# Nanobody substitutions against an archease domain-containing protein

Target, an archease domain-containing protein: MIELGKCLGIYRFQSAEVLDLSAWPRPTTADIALRAFASSPSRLFTEATLGMQNILLSENAQKNLNTHIRSSGVWQISAPRNRDEKQWDLLLVQWMEEVLYRSEIHGEWLVDCHLNFQWNTKEVIVNAQVSWIENEEIEREIEIKAVTTHELQFSELKQGENAYSTWEQVPDFQGPGWFCDVVFDI

Starting binder, a 123-residue nanobody (VHH): AVQLQASGGGFVQPGGSLRLSCAASGFTGKLLQMGWFRQAPGKEREFVSAIFLPGGRTYYADSVKGRFTISRDNSKNTVYLQMNSLRAEDTATYYCAANILEDPSSSRGTRYWGQGTQVTVSS

This is the structural model for those sequences.
């Protein structure tokens, strides 16, 4: 009973103070989630990804993040395309899993990214320009076992449209712009 | 050959300002990040500031936040470090660094270093 309450880590994120682009963790009963928003899909992938990474860090690691030497590179993923409609939500899940994989297998803790998308007839290719630090220098507070599709959302809202939040500490998102909701299994 | 040409160092009194510049050339790959490190005698090299070029996001060590500003001129592959409110503890050799992905089949870029430029803050 008390363990379920302790699994609800709610973290407030500020990713772009001038642009009000941020990511907000959402409470769940047994898992953790985030909501992020941005002016474009590429920016939204960045904000959501940085939000996920920040959820994983201890407070001390968050405060010291900018003291580390940063590496850079390009990571690529692809996904099959079964419909004319762009499946941004599923692509975000796959990308976030790649980020977790890079940390676990290659020791590359992502700290920034800029994604370019090539939507072809049968596939989408993601080329991510990335920056990371070495994983051994990172103190983590929690572990994400999986990025889920539970209550997964990734949508563009028009002016006057709202994505309401049922979580007290997570703001509604009022368009225009893009938002996403992602739930993590911890 | 990759070259990082740094300039702008010098001698300045406490409270003064200097502007460092660094131009990257001689590469065929993708320039992903540029930044500044510094090293005082007897100390380890430490991070000062960086810019992640694809997204334009800037980063600063806590010791320089609010006093130093990194910026770029994309047309010349050049970054600048505007250093204001300089203090004696800012005295160091300042090194420009860049991360460049030269091999398109690799996922990891290579870090290159400039020669360094001396900044001395003393009354």
């Amino acid at each position: 009973m008390i363990e379920l309450g302790k699994c609800l880590g709610i973290y407030r994120f500020q990713s772009a103070e001038v642009l009000d682009l941020s990511a907000w963790p959402r409470p769940t009963t047994a898992d953790i989630a985030l909501r992020a928003f941005a002016s474009s899909p590429s920016r939204l992938f960045t904000e959501a990804t940085l939000g996920m990474q920040n959820i994983l860090l201890s407070e001390n690691a968050q405060k010291n993040l900018n003291t580390h030497i940063r590496s850079s590179g390009v990571w690529q993923i692809s996904a099959p395309r079964n419909r004319d409609e762009k499946q941004w939500d599923l692509l975000l899940v796959q990308w976030m899993e790649e980020v977790l994989y890079r940390s676990e297998i290659h020791g590359e803790w992502l700290v920034d990214c800029h994604l370019n998308f090539q939507w072809n007839t049968k596939e989408v290719i993601v080329n991510a320009q990335v920056s990371w630090i070495e994983n051994e220098e990172i103190e983590r507070e929690i572990e994400i076992k999986a990025v889920t599709t539970h209550e997964l959302q990734f949508s563009e809202l028009k002016q006057g449209e709202n994505a309401y939040s049922t979580w007290e500490q997570v703001p509604d998102f009022q368009g225009p712009g893009w938002f996403c909701d992602v739930v993590f299994d911890i | 050959a990759v070259q990082l040409q740094a300039s702008g160092g010098g001698f300045v009194q406490p409270g003064g300002s200097l502007r460092l510049s660094c131009a990257a050339s001689g590469f065929t790959g993708k320039l992903l990040q540029m930044g500044w490190f510094r090293q005082a005698p007897g100390k380890e090299r430490e991070f000062v500031s960086a810019i992640f070029l694809p997204g334009g996001r800037t980063y600063y060590a806590d010791s320089v936040k609010g006093r130093f500003t990194i910026s770029r001129d994309n047309s010349k592959n050049t970054v600048y470090l505007q250093m204001n409110s300089l203090r004696a503890e800012d005295t160091a050799t300042y090194y420009c660094a860049a991360n460049i992905l030269e091999d398109p089949s690799s996922s990891r870029g290579t870090r290159y270093w400039g020669q360094g430029t001396q900044v001395t803050v003393s009354s």

Residues are numbered sequentially along each chain, not by an antibody scheme. The site centred on target strand segments S71–V74, V111–H114 and Q129–W132, bordered by the N66–R70 loop and a helix carrying E47 and L50. All three binder CDRs and some framework residues met this surface. Every structure and change in binding described here was computed, not measured.

## CDR3 and CDR2 on the target strands

The first mutant, N99S in short form, made the CDR3 substitution N99->S, replacing an asparagine that hydrogen-bonded to target S72 and the backbone of target R70. In the prediction it looked like an improvement, and it became the current lead. The serine only grazed target S72, so the contacts did not explain the gain.

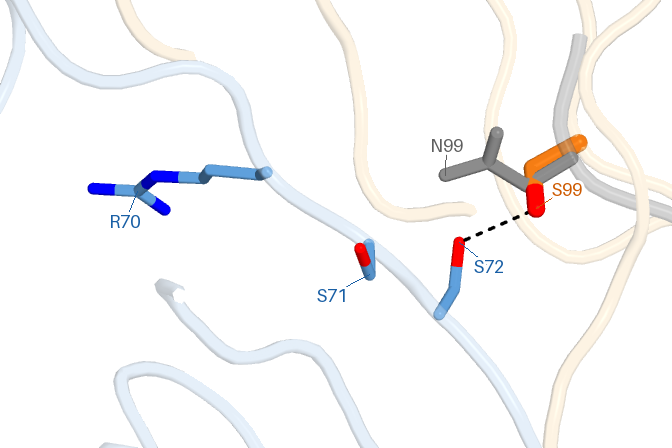
Binder N99->S beside target R70, S71 and S72, with the old side chain gray, the new one orange and target residues blue. Each close-up shows one of several predicted models, with close polar atoms joined by dashes; the text goes by what most predictions agree on, which may be fewer bonds.

F52->W/S99->D changed that serine along with a CDR2 phenylalanine lying across target D112, C113, Q129, V130 and S131. Predicted affinity stayed about level with the current lead, which was kept. The tryptophan covered the same residues, while the aspartate and binder Q33 each gained a hydrogen bond to target S72. A larger ring apparently fitted, although the two substitutions may have offset each other.

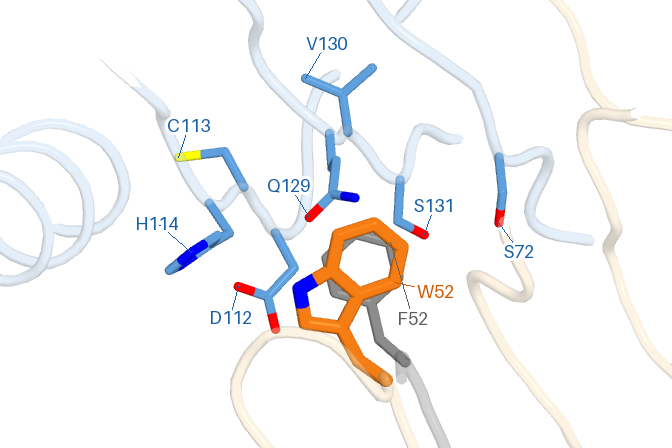
Binder F52->W with target S72, D112–H114 and Q129–S131.

P54->T replaced a CDR2 proline resting on target H114 and Q129. Modelled recognition of the target was far poorer than in the current lead. The mutant could not be placed reliably, leaving no contacts to interpret. Proline restricts the backbone and may have helped hold CDR2 in shape.

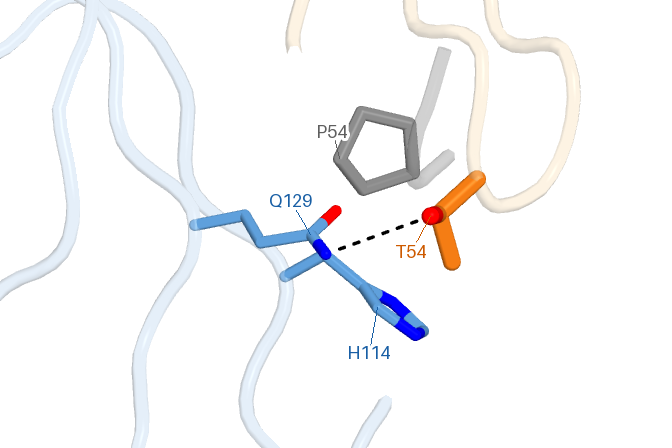
Binder P54->T with target H114 and Q129.

G109->L added a side chain to a CDR3 glycine whose backbone hydrogen-bonded to that of target S72. Under this substitution, computed affinity moved sharply downward. No dependable binding geometry emerged. Backbone pairing draws two chains close together, plausibly leaving too little room for leucine.

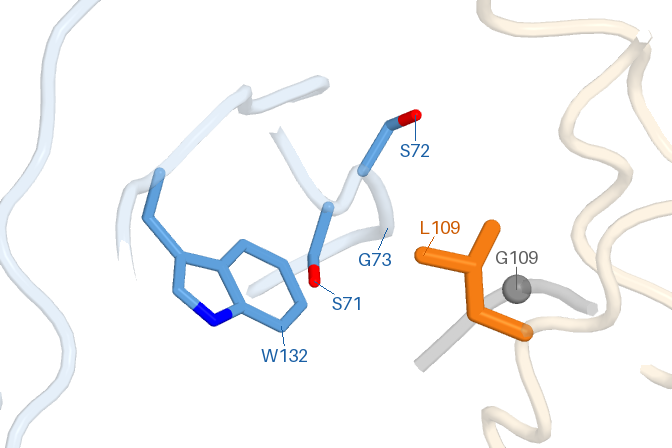
Binder G109->L, laid onto the earlier design's pose, with target S71–G73 and W132.

F52->L exchanged the aromatic ring over target D112, C113 and Q129–S131 for a smaller aliphatic group. It was expected to lower affinity greatly, and the binder's position became uncertain. Since tryptophan had maintained these contacts, the patch probably needed a broad, flat face and not merely hydrophobicity.

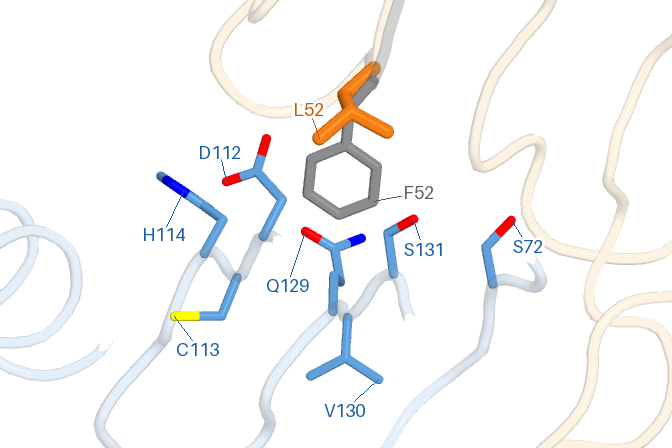
Binder F52->L, superimposed on the earlier design's pose, with target D112–H114 and Q129–S131.

G109->T put a smaller, more polar residue than leucine in place of the glycine paired with target S72. Predicted binding took a large step backward, again without a trustworthy pose. That two such different side chains failed suggested a need for glycine's small size or its backbone freedom.

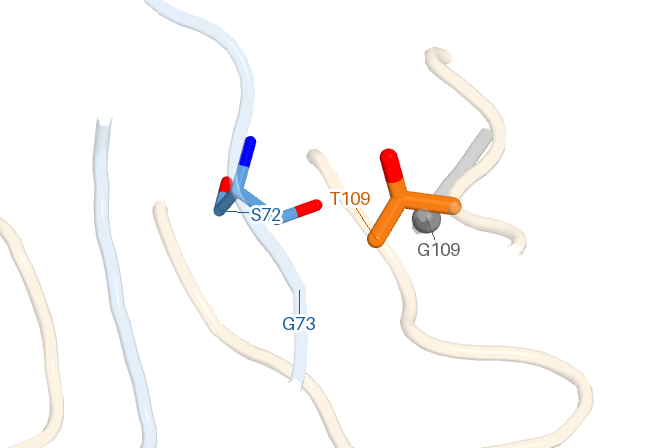
Binder G109->T, laid onto the earlier design's pose, with target S72 and G73.

## CDR1 near target R70, and the neighbouring loops

Q33->E introduced a negative charge at a CDR1 glutamine that, in the current lead, only brushed target R70, S72 and S131. Predicted affinity rose, and this mutant, carrying Q33->E/N99->S, became the current lead. The glutamate packed against target R70, formed a salt bridge with it and hydrogen-bonded to target S72 and S131. Elsewhere, binder R57 reached target L50 but lost its salt bridge to target D112, and binder R108 lost a hydrogen bond to target S71. The likely benefit was a carboxylate of nearly unchanged size that complemented both an arginine and nearby hydroxyls.

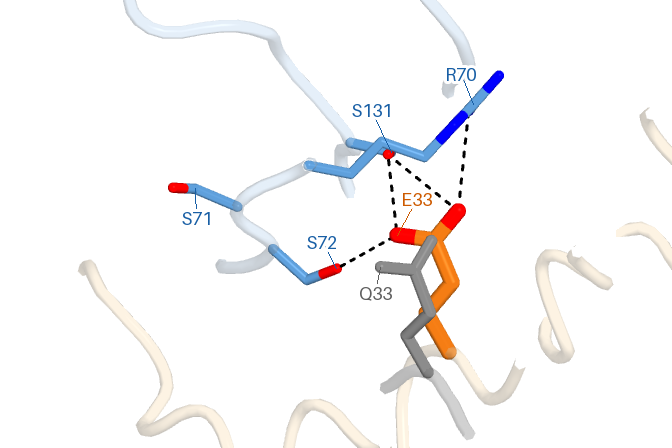
Binder Q33->E with target R70, S71, S72 and S131.

E102->D shortened an acidic CDR3 residue that had no persistent contact with the target. Modelled recognition was about equal to that of the current lead, and the substitution was not carried forward. The aspartate made no lasting contact either, consistent with a conservative change outside the interface.

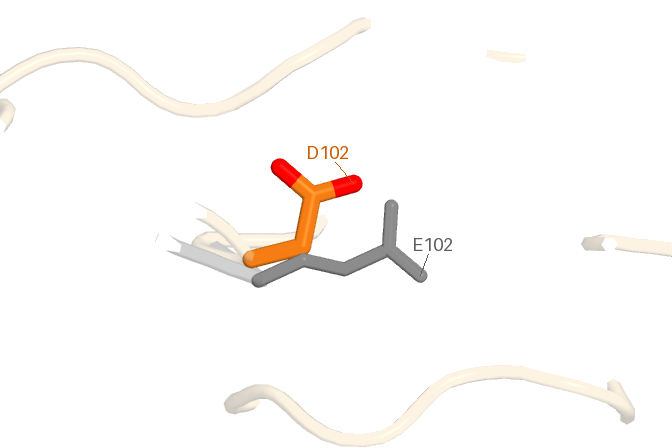
Binder E102->D, with no target residue close enough to be drawn.

E33->Q/F52->W replaced the glutamate engaging target R70, S72 and S131 and enlarged the ring over target D112, C113 and Q129–S131. Under this pair, computed affinity fell steeply. The glutamine kept only the hydrogen bond to target S131. The tryptophan preserved the packing and added a hydrogen bond to target D112, while binder R111 lost one to target S71. Removing the salt bridge to target R70 probably contributed, but a cost from tryptophan could not be excluded.

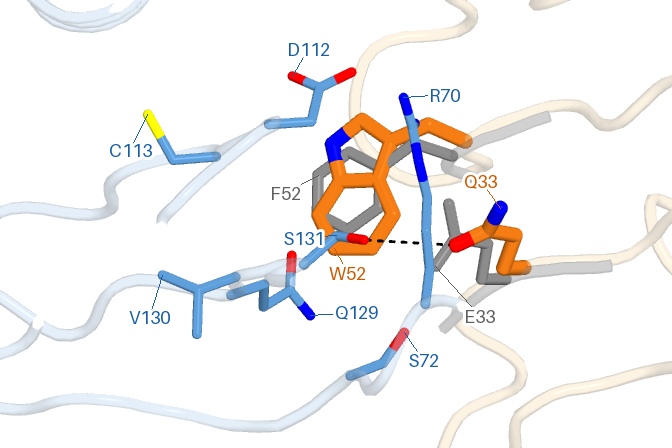
Binder E33->Q/F52->W with target R70, S72, D112, C113 and Q129–S131.

## CDR2 and CDR1 around target D112 and Q129

P54->R/R57->V changed the proline on target H114 and Q129, together with an arginine that formed a salt bridge to target E47 and lay against target L50 and D112. The pair was expected to weaken affinity severely, and it gave no reliable complex. Lost loop rigidity, lost charge pairing with the helix, or both could have been responsible.

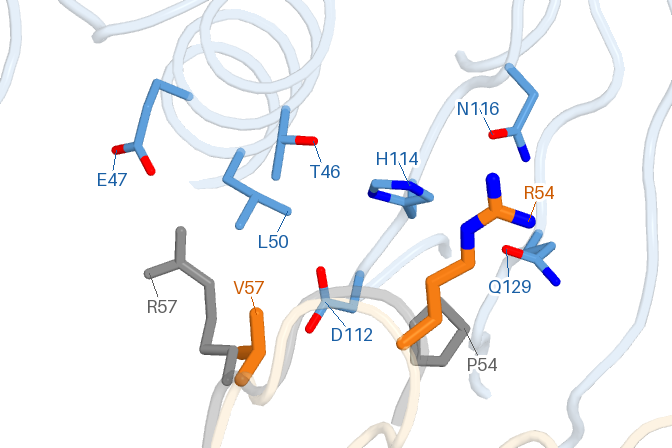
Binder P54->R/R57->V, superimposed on the earlier design's pose, with target E47, L50, D112, H114 and Q129.

L32->T replaced a CDR1 leucine nestled against target S72, G73 and Q129. In the prediction this looked like a major setback. The threonine hydrogen-bonded to target S72 but gave up the packing. Binder E33 also lost its hydrogen bond to target S72, and binder R108 its salt bridge to target E134. Leucine's nonpolar bulk seemed to seat the binder in a way that a new polar contact could not replace.

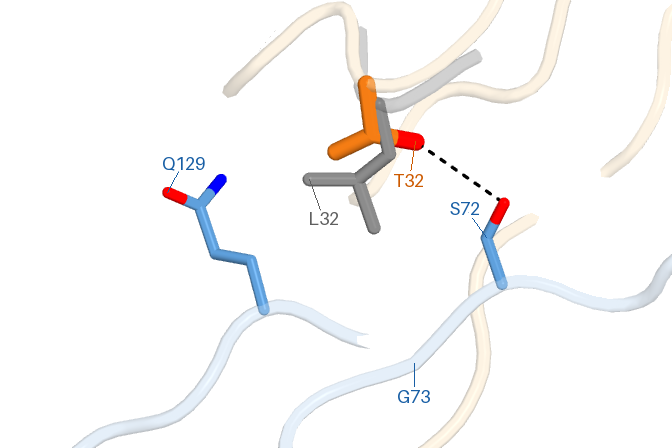
Binder L32->T with target S72, G73 and Q129.

Y59->K replaced a CDR2 tyrosine that leaned on target R70 and D112 and hydrogen-bonded to target D112 and the target V111 backbone. Predicted affinity sank far below that of the current lead. The lysine touched target N66 and R70, but made neither hydrogen bond and brought its positive charge close to that arginine. Repulsion likely compounded the loss of the ring and hydroxyl.

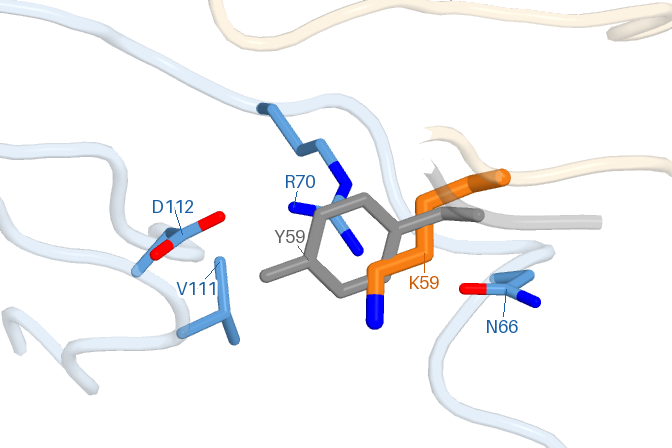
Binder Y59->K with target N66, R70, V111 and D112.

## The target H114 patch and the CDR3 edge

G55->T/S99->N changed a CDR2 glycine that skimmed target H114 and returned the serine lightly touching target S72 to asparagine. Modelled recognition improved, and the mutant became the current lead. The threonine packed against target D112 and H114 and hydrogen-bonded to the former. The asparagine recovered its hydrogen bonds to target S72 and the target R70 backbone, and binder framework residue F47 gained contact with target T67. Threonine plausibly filled unused space with a suitable hydroxyl. Serine had earlier outperformed asparagine at binder position 99, which also pointed toward threonine, but neither substitution was tested alone in this background.

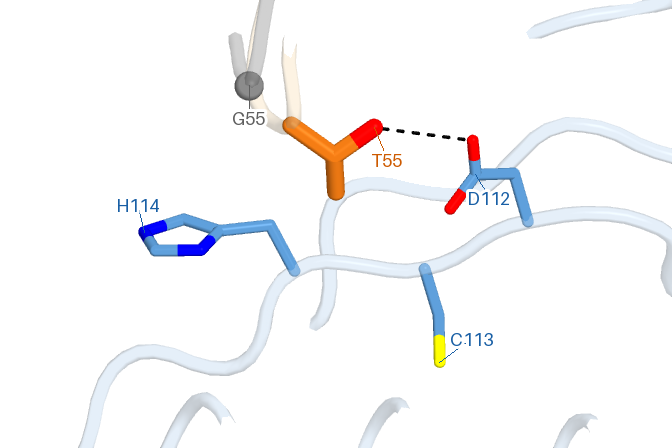
Binder G55->T with target D112, C113 and H114.

F52->G removed the side chain spanning target D112, C113 and Q129–S131. With this substitution, computed affinity dropped a long way. The glycine held no stable contact, and binder E33 lost its packing against target R70 and its hydrogen bond to target S72. Together with the leucine result, this suggested that the ring both covered the strands and steadied nearby contacts.

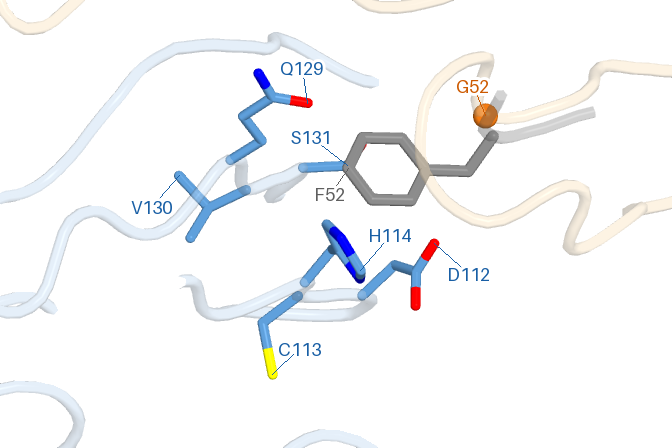
Binder F52->G with target D112–H114 and Q129–S131.

P54->T/R108->H replaced the proline on target H114 and Q129 and a CDR3 arginine that lay on target W132 and formed salt bridges to target E108 and E134. The pair was expected to lower affinity and was not kept. The threonine retained the packing and added a hydrogen bond to target Q129, so it could be accommodated here despite its earlier result. The histidine stayed on target W132 and hydrogen-bonded to target E108, but both salt bridges disappeared. Its shorter reach and mostly neutral charge offered one explanation, and the missing proline another.

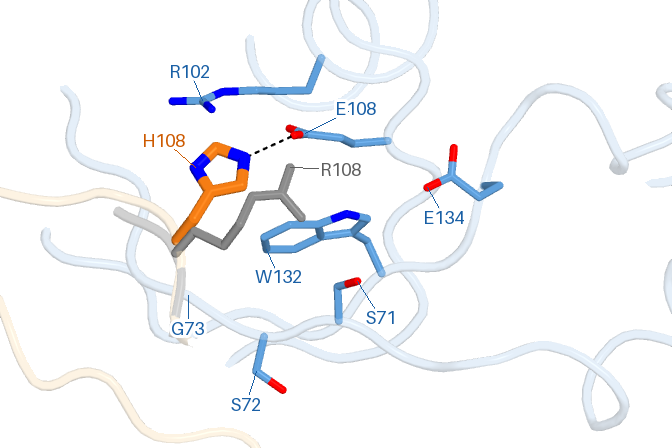
Binder R108->H with target S71–G73, E108, W132 and E134.

## The whole interface

The best design carried Q33->E/G55->T, with binder position 99 back at asparagine, and was predicted to bind far better than the start.

Final sequence: AVQLQASGGGFVQPGGSLRLSCAASGFTGKLLEMGWFRQAPGKEREFVSAIFLPTGRTYYADSVKGRFTISRDNSKNTVYLQMNSLRAEDTATYYCAANILEDPSSSRGTRYWGQGTQVTVSS

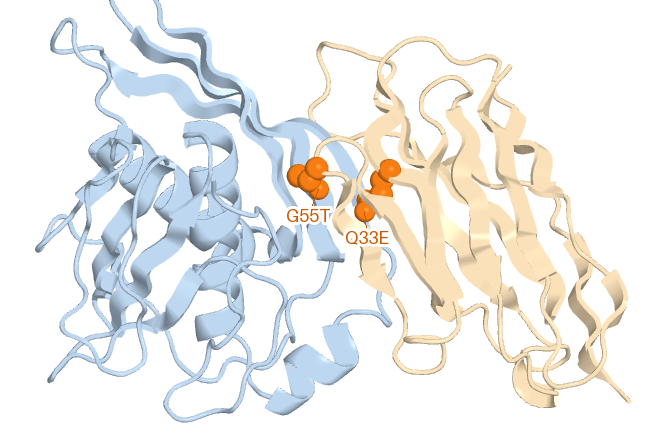
The final complex, with the target pale blue, the binder pale orange and side chains that differ from the start shown as orange spheres.

The predictions favored a binder with an aromatic ring at position 52 across the target strands, supported by nonpolar packing from L32 and the ring and hydroxyl of Y59. They favored glutamate at binder position 33, facing target R70, along with proline at 54 and glycine at 109, where the backbone paired with target S72. Evidence for a small hydroxyl-bearing residue at binder position 55, and for arginines at 57 and 108 facing target acids, came only from paired substitutions. Binder position 99 showed no settled preference, and 102 accepted either acid. The changes to avoid, by these predictions, were shrinking the binder side chains at 32 or 52, adding one at 109, replacing the proline at 54, and placing a positive charge at 59 beside target R70.